# Designing a minibinder for an SDR family oxidoreductase

The target is an SDR family oxidoreductase from the Terrabacteria group.

Target sequence: MTNIIIFGASRGLGAGLAEGVPQVGDTVWLVSRGRPRQLEAADGITRHWLQVDLAQETAADEIGRALGNTPLDVLIYNAGIWENSAFSSRYQFEAVTAAENQRILTVNLLSAVHCLHALVPNVRQSASGKIILIGSTSGLENVRAPEVAYNASKFGLRGVAHALRENLRADHVAVTCLNPGSLNTSTPLAAGAEAAGRAQPDCIPLADMVAIVRCLIQLSPYTCVKEMDIPAMLDVHV

Starting binder: RTFEEIFNESLQAYYDAGGEGDSDEEMEAKLRDLVFDEYFKDIREEYDGDPLDQDDMVKYYRQFKKQFKKYMEKRR

Every structure and effect described here is a model's prediction, plausible but untested by experiment.

## The target's 84–90 loop and the binder's second helix

Round 1 changes the binder's arginine 32 to glutamine, phenylalanine 40 to histidine and aspartate 56 to tryptophan. A note on this trio: predicted binding drops sharply. Arg32 hydrogen-bonds to the backbone of target Asn84 and Ala86, whereas the shorter glutamine only grazes that loop. Trp56 still leans on target Arg11 but cannot keep aspartate's salt bridge. Position 40 stays peripheral, so the lost polar bonds are the likelier cause.

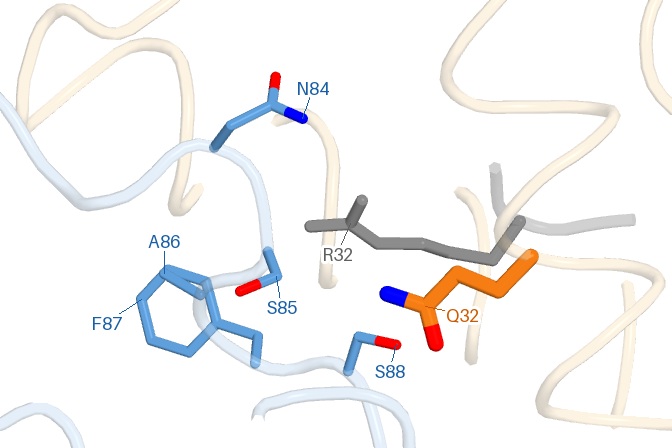
Arginine 32 to glutamine beside target Asn84 to Ser88, with the old side chain gray, the new one orange and target residues blue. Only one of the repeated predictions is pictured each time, with dashes for its possible hydrogen bonds; only those that persist from model to model count as bonds in the text.

Round 2 changes phenylalanine 36 to histidine and lysine 59 to glutamate. Following these edits, predicted binding is enhanced, and this becomes the working design. Phe36 has no steady partner, but histidine's ring nitrogens allow hydrogen bonds to target Arg90 and the Asn84 backbone while the ring rests against Ser88. Glu59 loosens lysine's contact with target Ser186. The whole pose also shifts, bringing binder Asp33 to target Ser89, so credit is hard to assign.

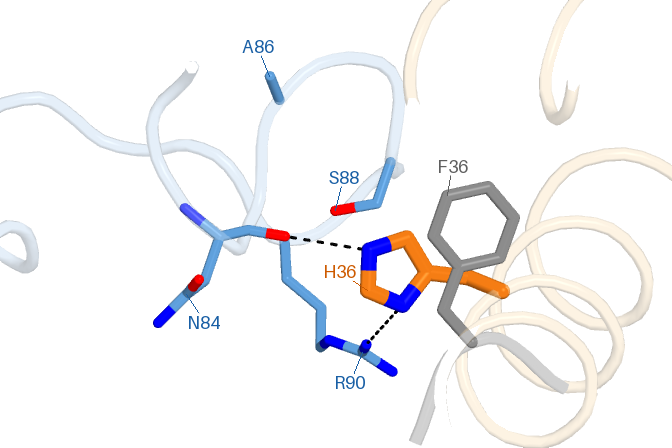
Phenylalanine 36 to histidine, with target Asn84, Ala86, Ser88 and Arg90.

## Around target Gly80 and Trp82

Round 3 changes leucine 52 to glutamine and aspartate 55 to glycine. Upon these edits, the modelled complex forms far less readily. Gln52 makes more contact than leucine, including hydrogen bonds to target Asp53 and Leu54. Gly55, however, gives up aspartate's bond to the target's Leu13 backbone. Losing that anchor and putting flexible glycine in a helix may outweigh the gains.

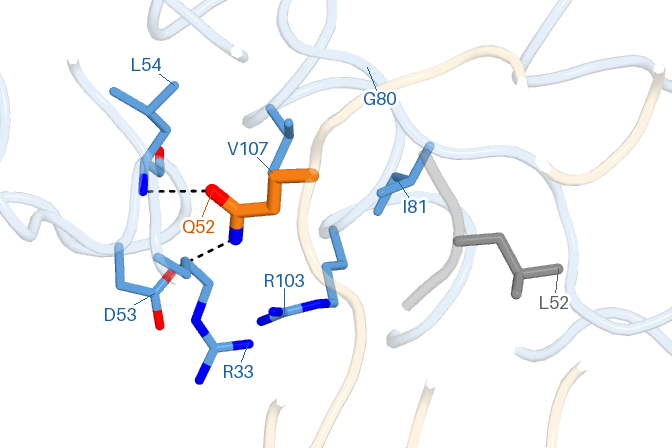
Leucine 52 to glutamine near target Arg33, Asp53, Leu54 and Ile81, with the old binder laid onto the new pose.

Round 4 changes glutamine 54 to histidine and valine 58 to glutamate. Carrying both, the binder is predicted to be weaker than the working design. His54 keeps glutamine's bonds to the target backbone but loses those to target Tyr150 and Lys154. Glu58 picks up Tyr150 and Trp82, though it puts a charge among aromatic rings where valine offers a nonpolar surface.

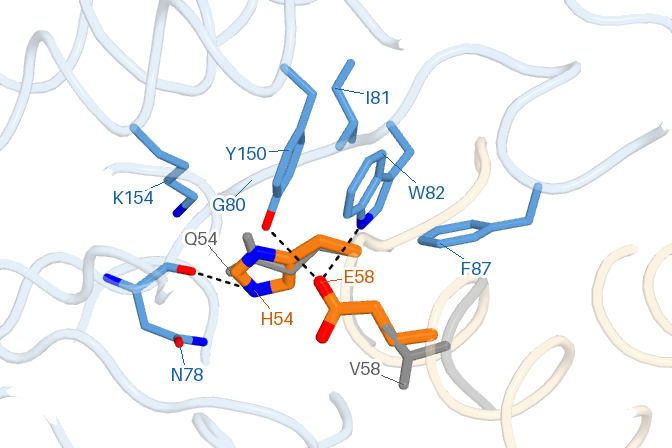
Glutamine 54 to histidine and valine 58 to glutamate, with target Trp82, Phe87, Tyr150 and Lys154.

Round 5 changes methionine 57 to tyrosine and arginine 62 to histidine. For this pair, predicted binding goes up, and both edits join the working design. Tyr57 meets the same target residues as methionine (Trp82, Asn84, Ala86 and Phe87), and its rigid ring may suit that aromatic patch better. His62 trades arginine's hydrogen bonds with target Ser186 and Gln200 for one with Ser182. Either edit could be responsible.

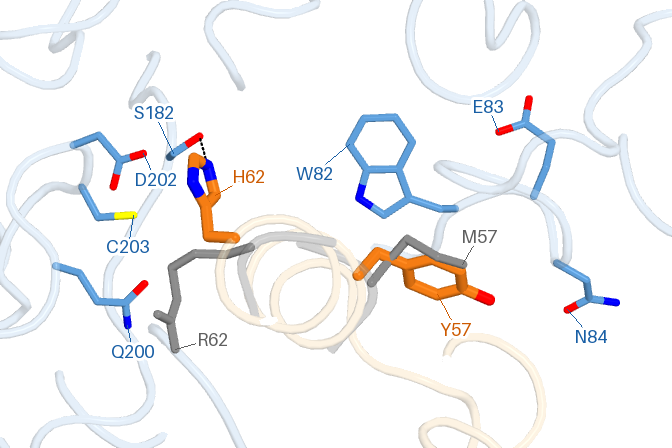
Methionine 57 to tyrosine and arginine 62 to histidine, with target Trp82, Asn84, Ser182, Gln200 and Cys203.

Round 6 changes arginine 32 to tyrosine and leucine 52 to methionine. Following this, computed binding is greatly reduced. Tyr32 lies against target Phe87 and Ser88 but lacks arginine's hydrogen bonds to their backbone, and binder Asp33 and His36 lose their own backbone bonds to that loop. Met52 stays as marginal as leucine. As in round 1, the loop seems to want arginine's long reach and hydrogen-bond donors.

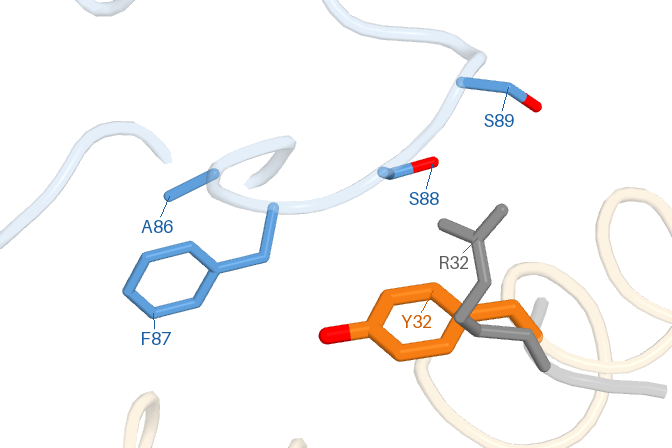
Arginine 32 to tyrosine, with target Ala86, Phe87, Ser88 and Ser89.

## The target's arginines and its 182–186 stretch

Round 7 changes proline 51 to glutamate, leucine 52 to proline and valine 58 to proline. With these edits, the modelled complex forms more readily, and all three enter the working design. Pro51 hardly reaches the target, whereas Glu51 forms salt bridges with target Arg33 and Arg103, a natural match of charges. Pro52 makes little contact but may stiffen the binder's loop, and Pro58 meets target Phe87 where valine meets Ser182. The salt bridges are an appealing explanation, though they are not tested alone.

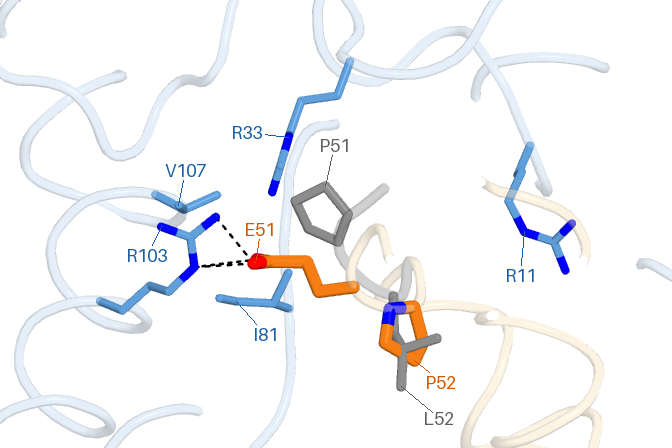
Proline 51 to glutamate and leucine 52 to proline, with target Arg11, Arg33, Ile81 and Arg103.

Round 8 changes aspartate 55 to glutamate and glutamate 59 to tryptophan. Carrying these, the binder is expected to bind about as well as the working design, which stays as it is. Glu55 preserves the bond to the target's Leu13 backbone, suggesting that either acid serves. Trp59 abandons the hydrogen bonds that Glu59 has by now formed with target Thr185 and Ser186. New salt bridges from binder Asp50 and Asp53 to target Arg11 may compensate.

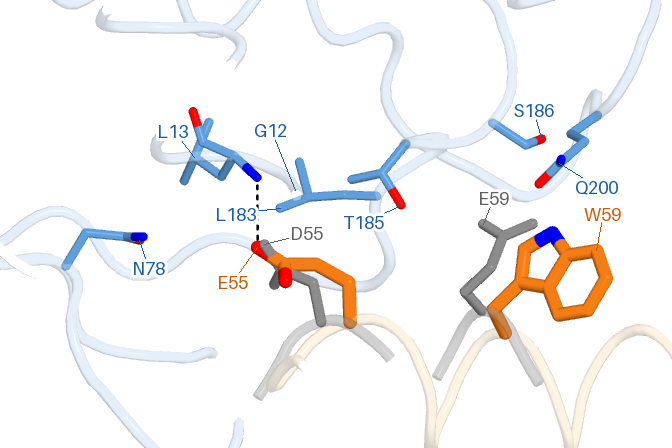
Aspartate 55 to glutamate and glutamate 59 to tryptophan, with target Leu13, Thr185, Ser186 and Gln200.

## Target Phe87 and the binder's third helix

Round 9 changes alanine 29 to isoleucine and tyrosine 57 to leucine. On these edits, predicted binding goes down steeply. Position 29 only brushes target Ser89 either way. Leu57 still touches target Trp82 and Phe87 but loses Ala86, and binder Arg32 lets go of the Phe87 backbone. A smaller, branched side chain may fill this patch poorly.

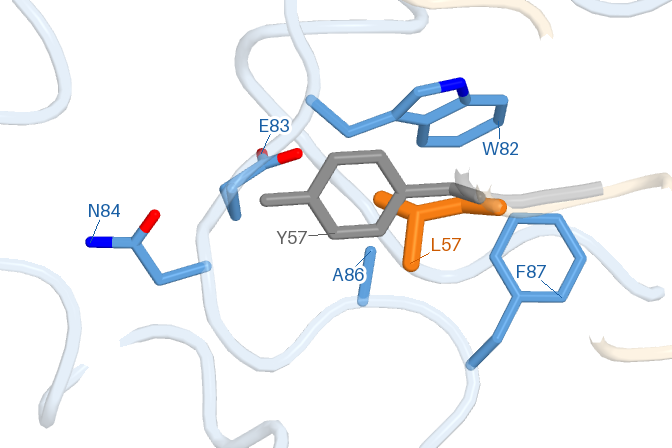
Tyrosine 57 to leucine, with target Trp82, Ala86 and Phe87.

Round 10 changes glutamate 51 to isoleucine, tyrosine 57 to leucine and glutamate 59 to serine. Following these, modelled binding is much reduced. Ile51 cannot form salt bridges with target Arg33 and Arg103 and moves to Trp82 and Asn84. Ser59 keeps a bond to target Ser186 but loses Thr185. Leu57 retains tyrosine's partners this time, yet its presence in another large drop makes it a suspect alongside the lost charge.

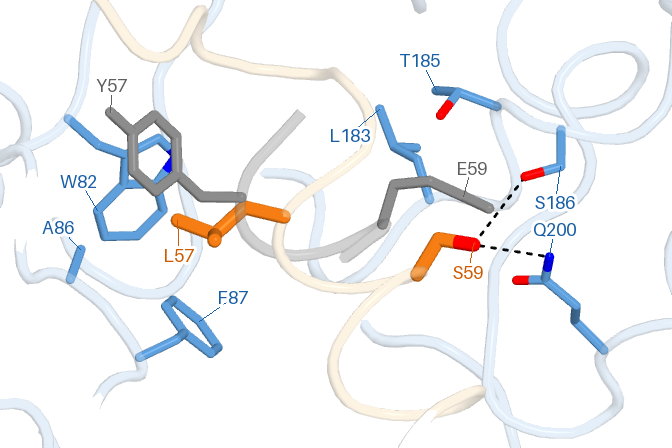
Glutamate 59 to serine and tyrosine 57 to leucine, with target Trp82, Phe87, Thr185 and Ser186.

Round 11 changes alanine 29 to valine, glutamate 59 to glutamine and tyrosine 61 to phenylalanine. Upon these edits, the complex is predicted to form about as readily, and none is kept. Val29 stays at the margin, while Gln59 holds target Ser186 and swaps Thr185 for Leu183 and Gln200. Phe61 meets target Phe87 just as tyrosine does, so the hydroxyl looks dispensable.

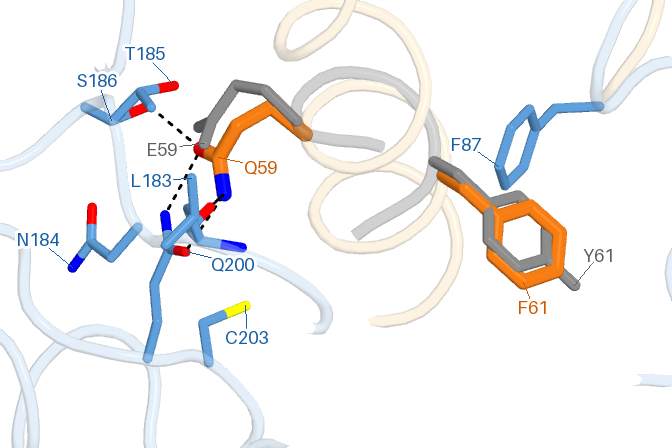
Glutamate 59 to glutamine and tyrosine 61 to phenylalanine, with target Phe87, Leu183, Ser186 and Gln200.

## The edges near target Ser186 and Arg90

Round 12 changes glutamate 46 to lysine and glutamine 63 to glutamate. Carrying this pair, the binder is probably no different in predicted strength, so the working design stands. Position 46 has no lasting target contact with either charge. Position 63 simply moves its hydrogen bond from target Ser186 to Gln200, apparently an even trade.

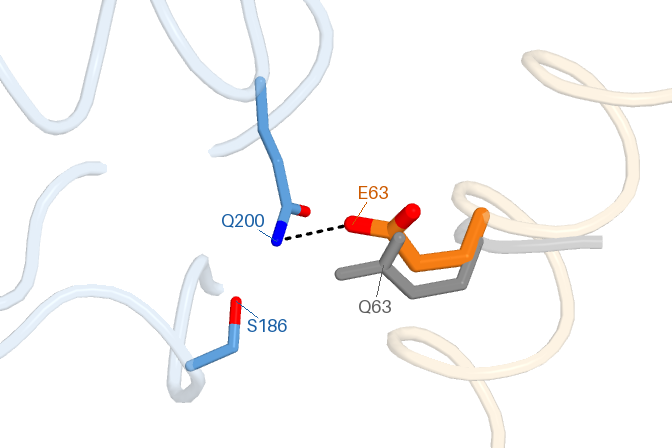
Glutamine 63 to glutamate, with target Ser186 and Gln200.

Round 13 changes aspartate 33 to threonine and glutamate 59 to leucine. Here predicted binding stays put, as does the working design. Threonine's hydroxyl can stand in for aspartate at target Ser89, although the salt bridge to Arg90 goes. Leu59 replaces hydrogen bonds with simple contact against target Ser186 and Gln200. Neither charge appears essential.

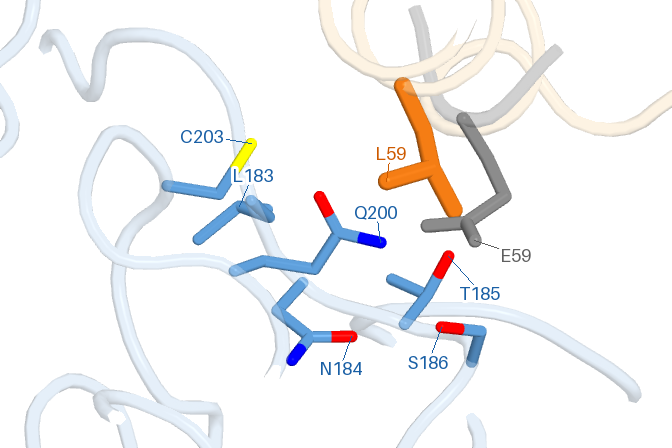
Glutamate 59 to leucine, with target Thr185, Ser186 and Gln200.

Round 14 changes histidine 36 to asparagine and glutamine 63 to asparagine. Following both edits, predicted binding is reduced. His36 nestles against target Ser85 and Ser88 and bonds to the Ala86 backbone, while the smaller asparagine scarcely reaches the loop. Asn63 loses glutamine's bond to target Ser186. Both side chains may simply be too short.

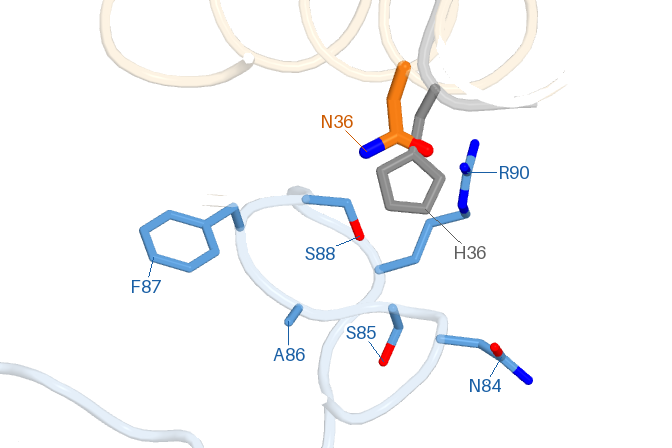
Histidine 36 to asparagine, with target Ser85, Ala86, Ser88 and Arg90.

## The pocket at target Tyr150 and its rim

Round 15 changes aspartate 53 to tryptophan and glutamine 54 to threonine. Upon these edits, the modelled complex forms much less readily. Trp53 adds contacts with target Ser10, Ala79 and Gly80, but removes a negative charge beside Arg11. Thr54 keeps its main-chain bonds yet no longer hydrogen-bonds to target Asn78, Tyr150 or Lys154. It is probably too short for this polar pocket, though tryptophan's bulk may also hurt.

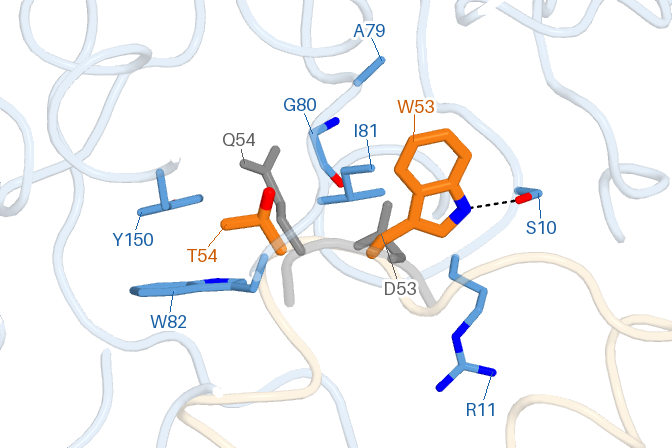
Glutamine 54 to threonine and aspartate 53 to tryptophan, with target Ser10, Arg11, Gly80 and Tyr150.

Round 16 changes proline 58 to methionine and histidine 62 to serine. Carrying these, the binder is predicted to match the working design, and neither is adopted. Met58 extends proline's contact with target Phe87 to Trp82 and Ser182, while little Ser62 withdraws from Cys203. The effects may cancel, or both may be minor.

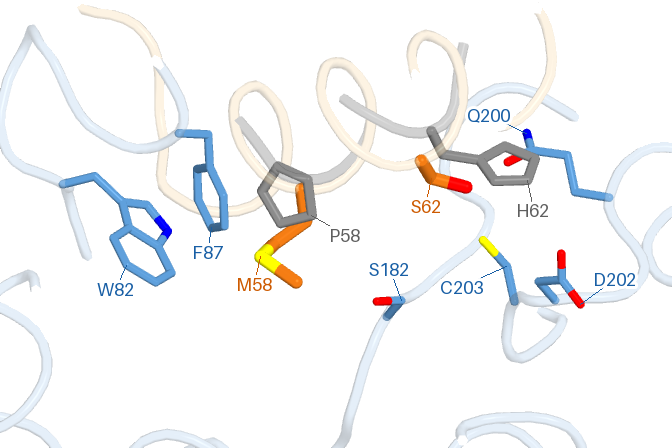
Proline 58 to methionine and histidine 62 to serine, with target Trp82, Phe87, Ser182 and Cys203.

Round 17 changes aspartate 37 to glutamate, glutamine 54 to glutamate and tyrosine 57 to methionine. With this set, computed binding goes down. Glu37 loses aspartate's salt bridge to target Arg90, and Met57 undoes an edit from round 5 while still covering the aromatic patch. Glu54 gains a salt bridge to target Lys154 but drops the bond to the Asn78 backbone, plausibly because it lacks glutamine's amide donor.

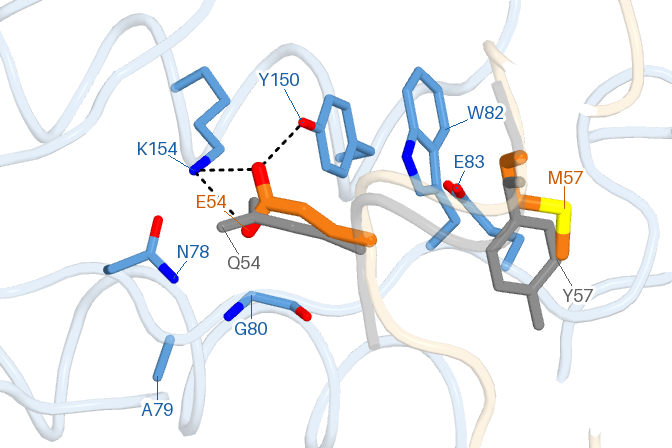
Glutamine 54 to glutamate and tyrosine 57 to methionine, with target Asn78, Trp82, Tyr150 and Lys154.

Round 18 changes isoleucine 43 to glutamate and proline 58 to tryptophan. Following these, predicted binding is reduced. Despite its complementary charge, Glu43 makes less contact with target Arg11 than isoleucine does. Trp58 reaches the same target residues as methionine in round 16 (Trp82, Phe87 and Ser182). Its bulk could be a problem, but the contacts do not settle it.

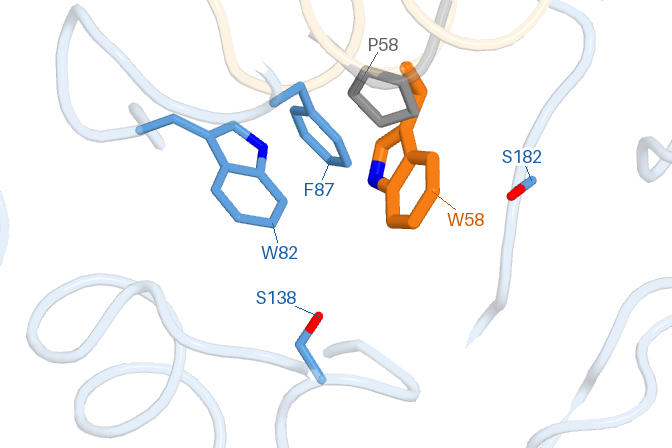
Proline 58 to tryptophan, with target Trp82, Phe87, Ser138 and Ser182.

## What the target wants

The best design is the working design from round 7, which carries His36, Glu51, Pro52, Tyr57, Pro58, Glu59 and His62. It is predicted to bind far better than the start, with a confidently modelled interface.

Final binder: RTFEEIFNESLQAYYDAGGEGDSDEEMEAKLRDLVHDEYFKDIREEYDGDEPDQDDYPEYYHQFKKQFKKYMEKRR

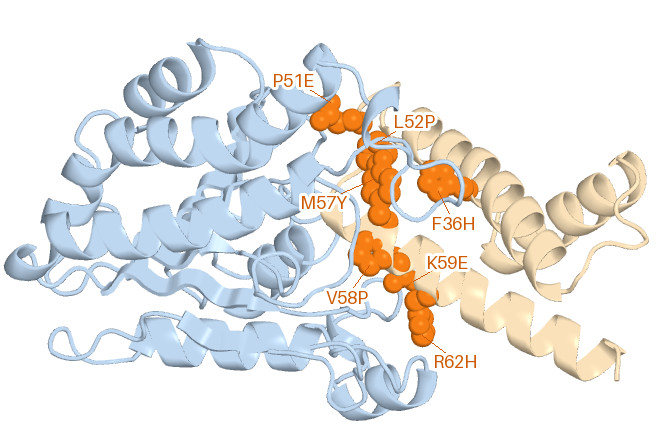
The final complex, with the target pale blue, the binder pale orange and side chains that differ from the start as orange spheres.

Because edits come in groups, each preference is an inference. At the center, the predictions favor binder Gln54, whose amide links the target's Asn78 backbone, Tyr150 and Lys154, and an acid at 55 for the target's Leu13 backbone. Along the target's 84–90 loop, they favor Arg32 and His36, which can reach its backbone, with a hydrogen-bonding residue at 33.

Facing target Arg11, Arg33 and Arg103, they favor an acidic binder loop and helix start, notably Glu51 and Asp56, with nonpolar Ile43 alongside. Against target Trp82 and Phe87, they favor Tyr57, proline or methionine at 58, and an aromatic ring at 61. Binder positions 46, 59 and 62 look more forgiving.

The predictions argue against replacing Arg32 or Gln54, shrinking His36, stripping the acids near the target's arginines, or using glycine at 55 or leucine at 57. Extra contacts, especially from bulky side chains, do not seem to repay the loss of a well-placed polar anchor.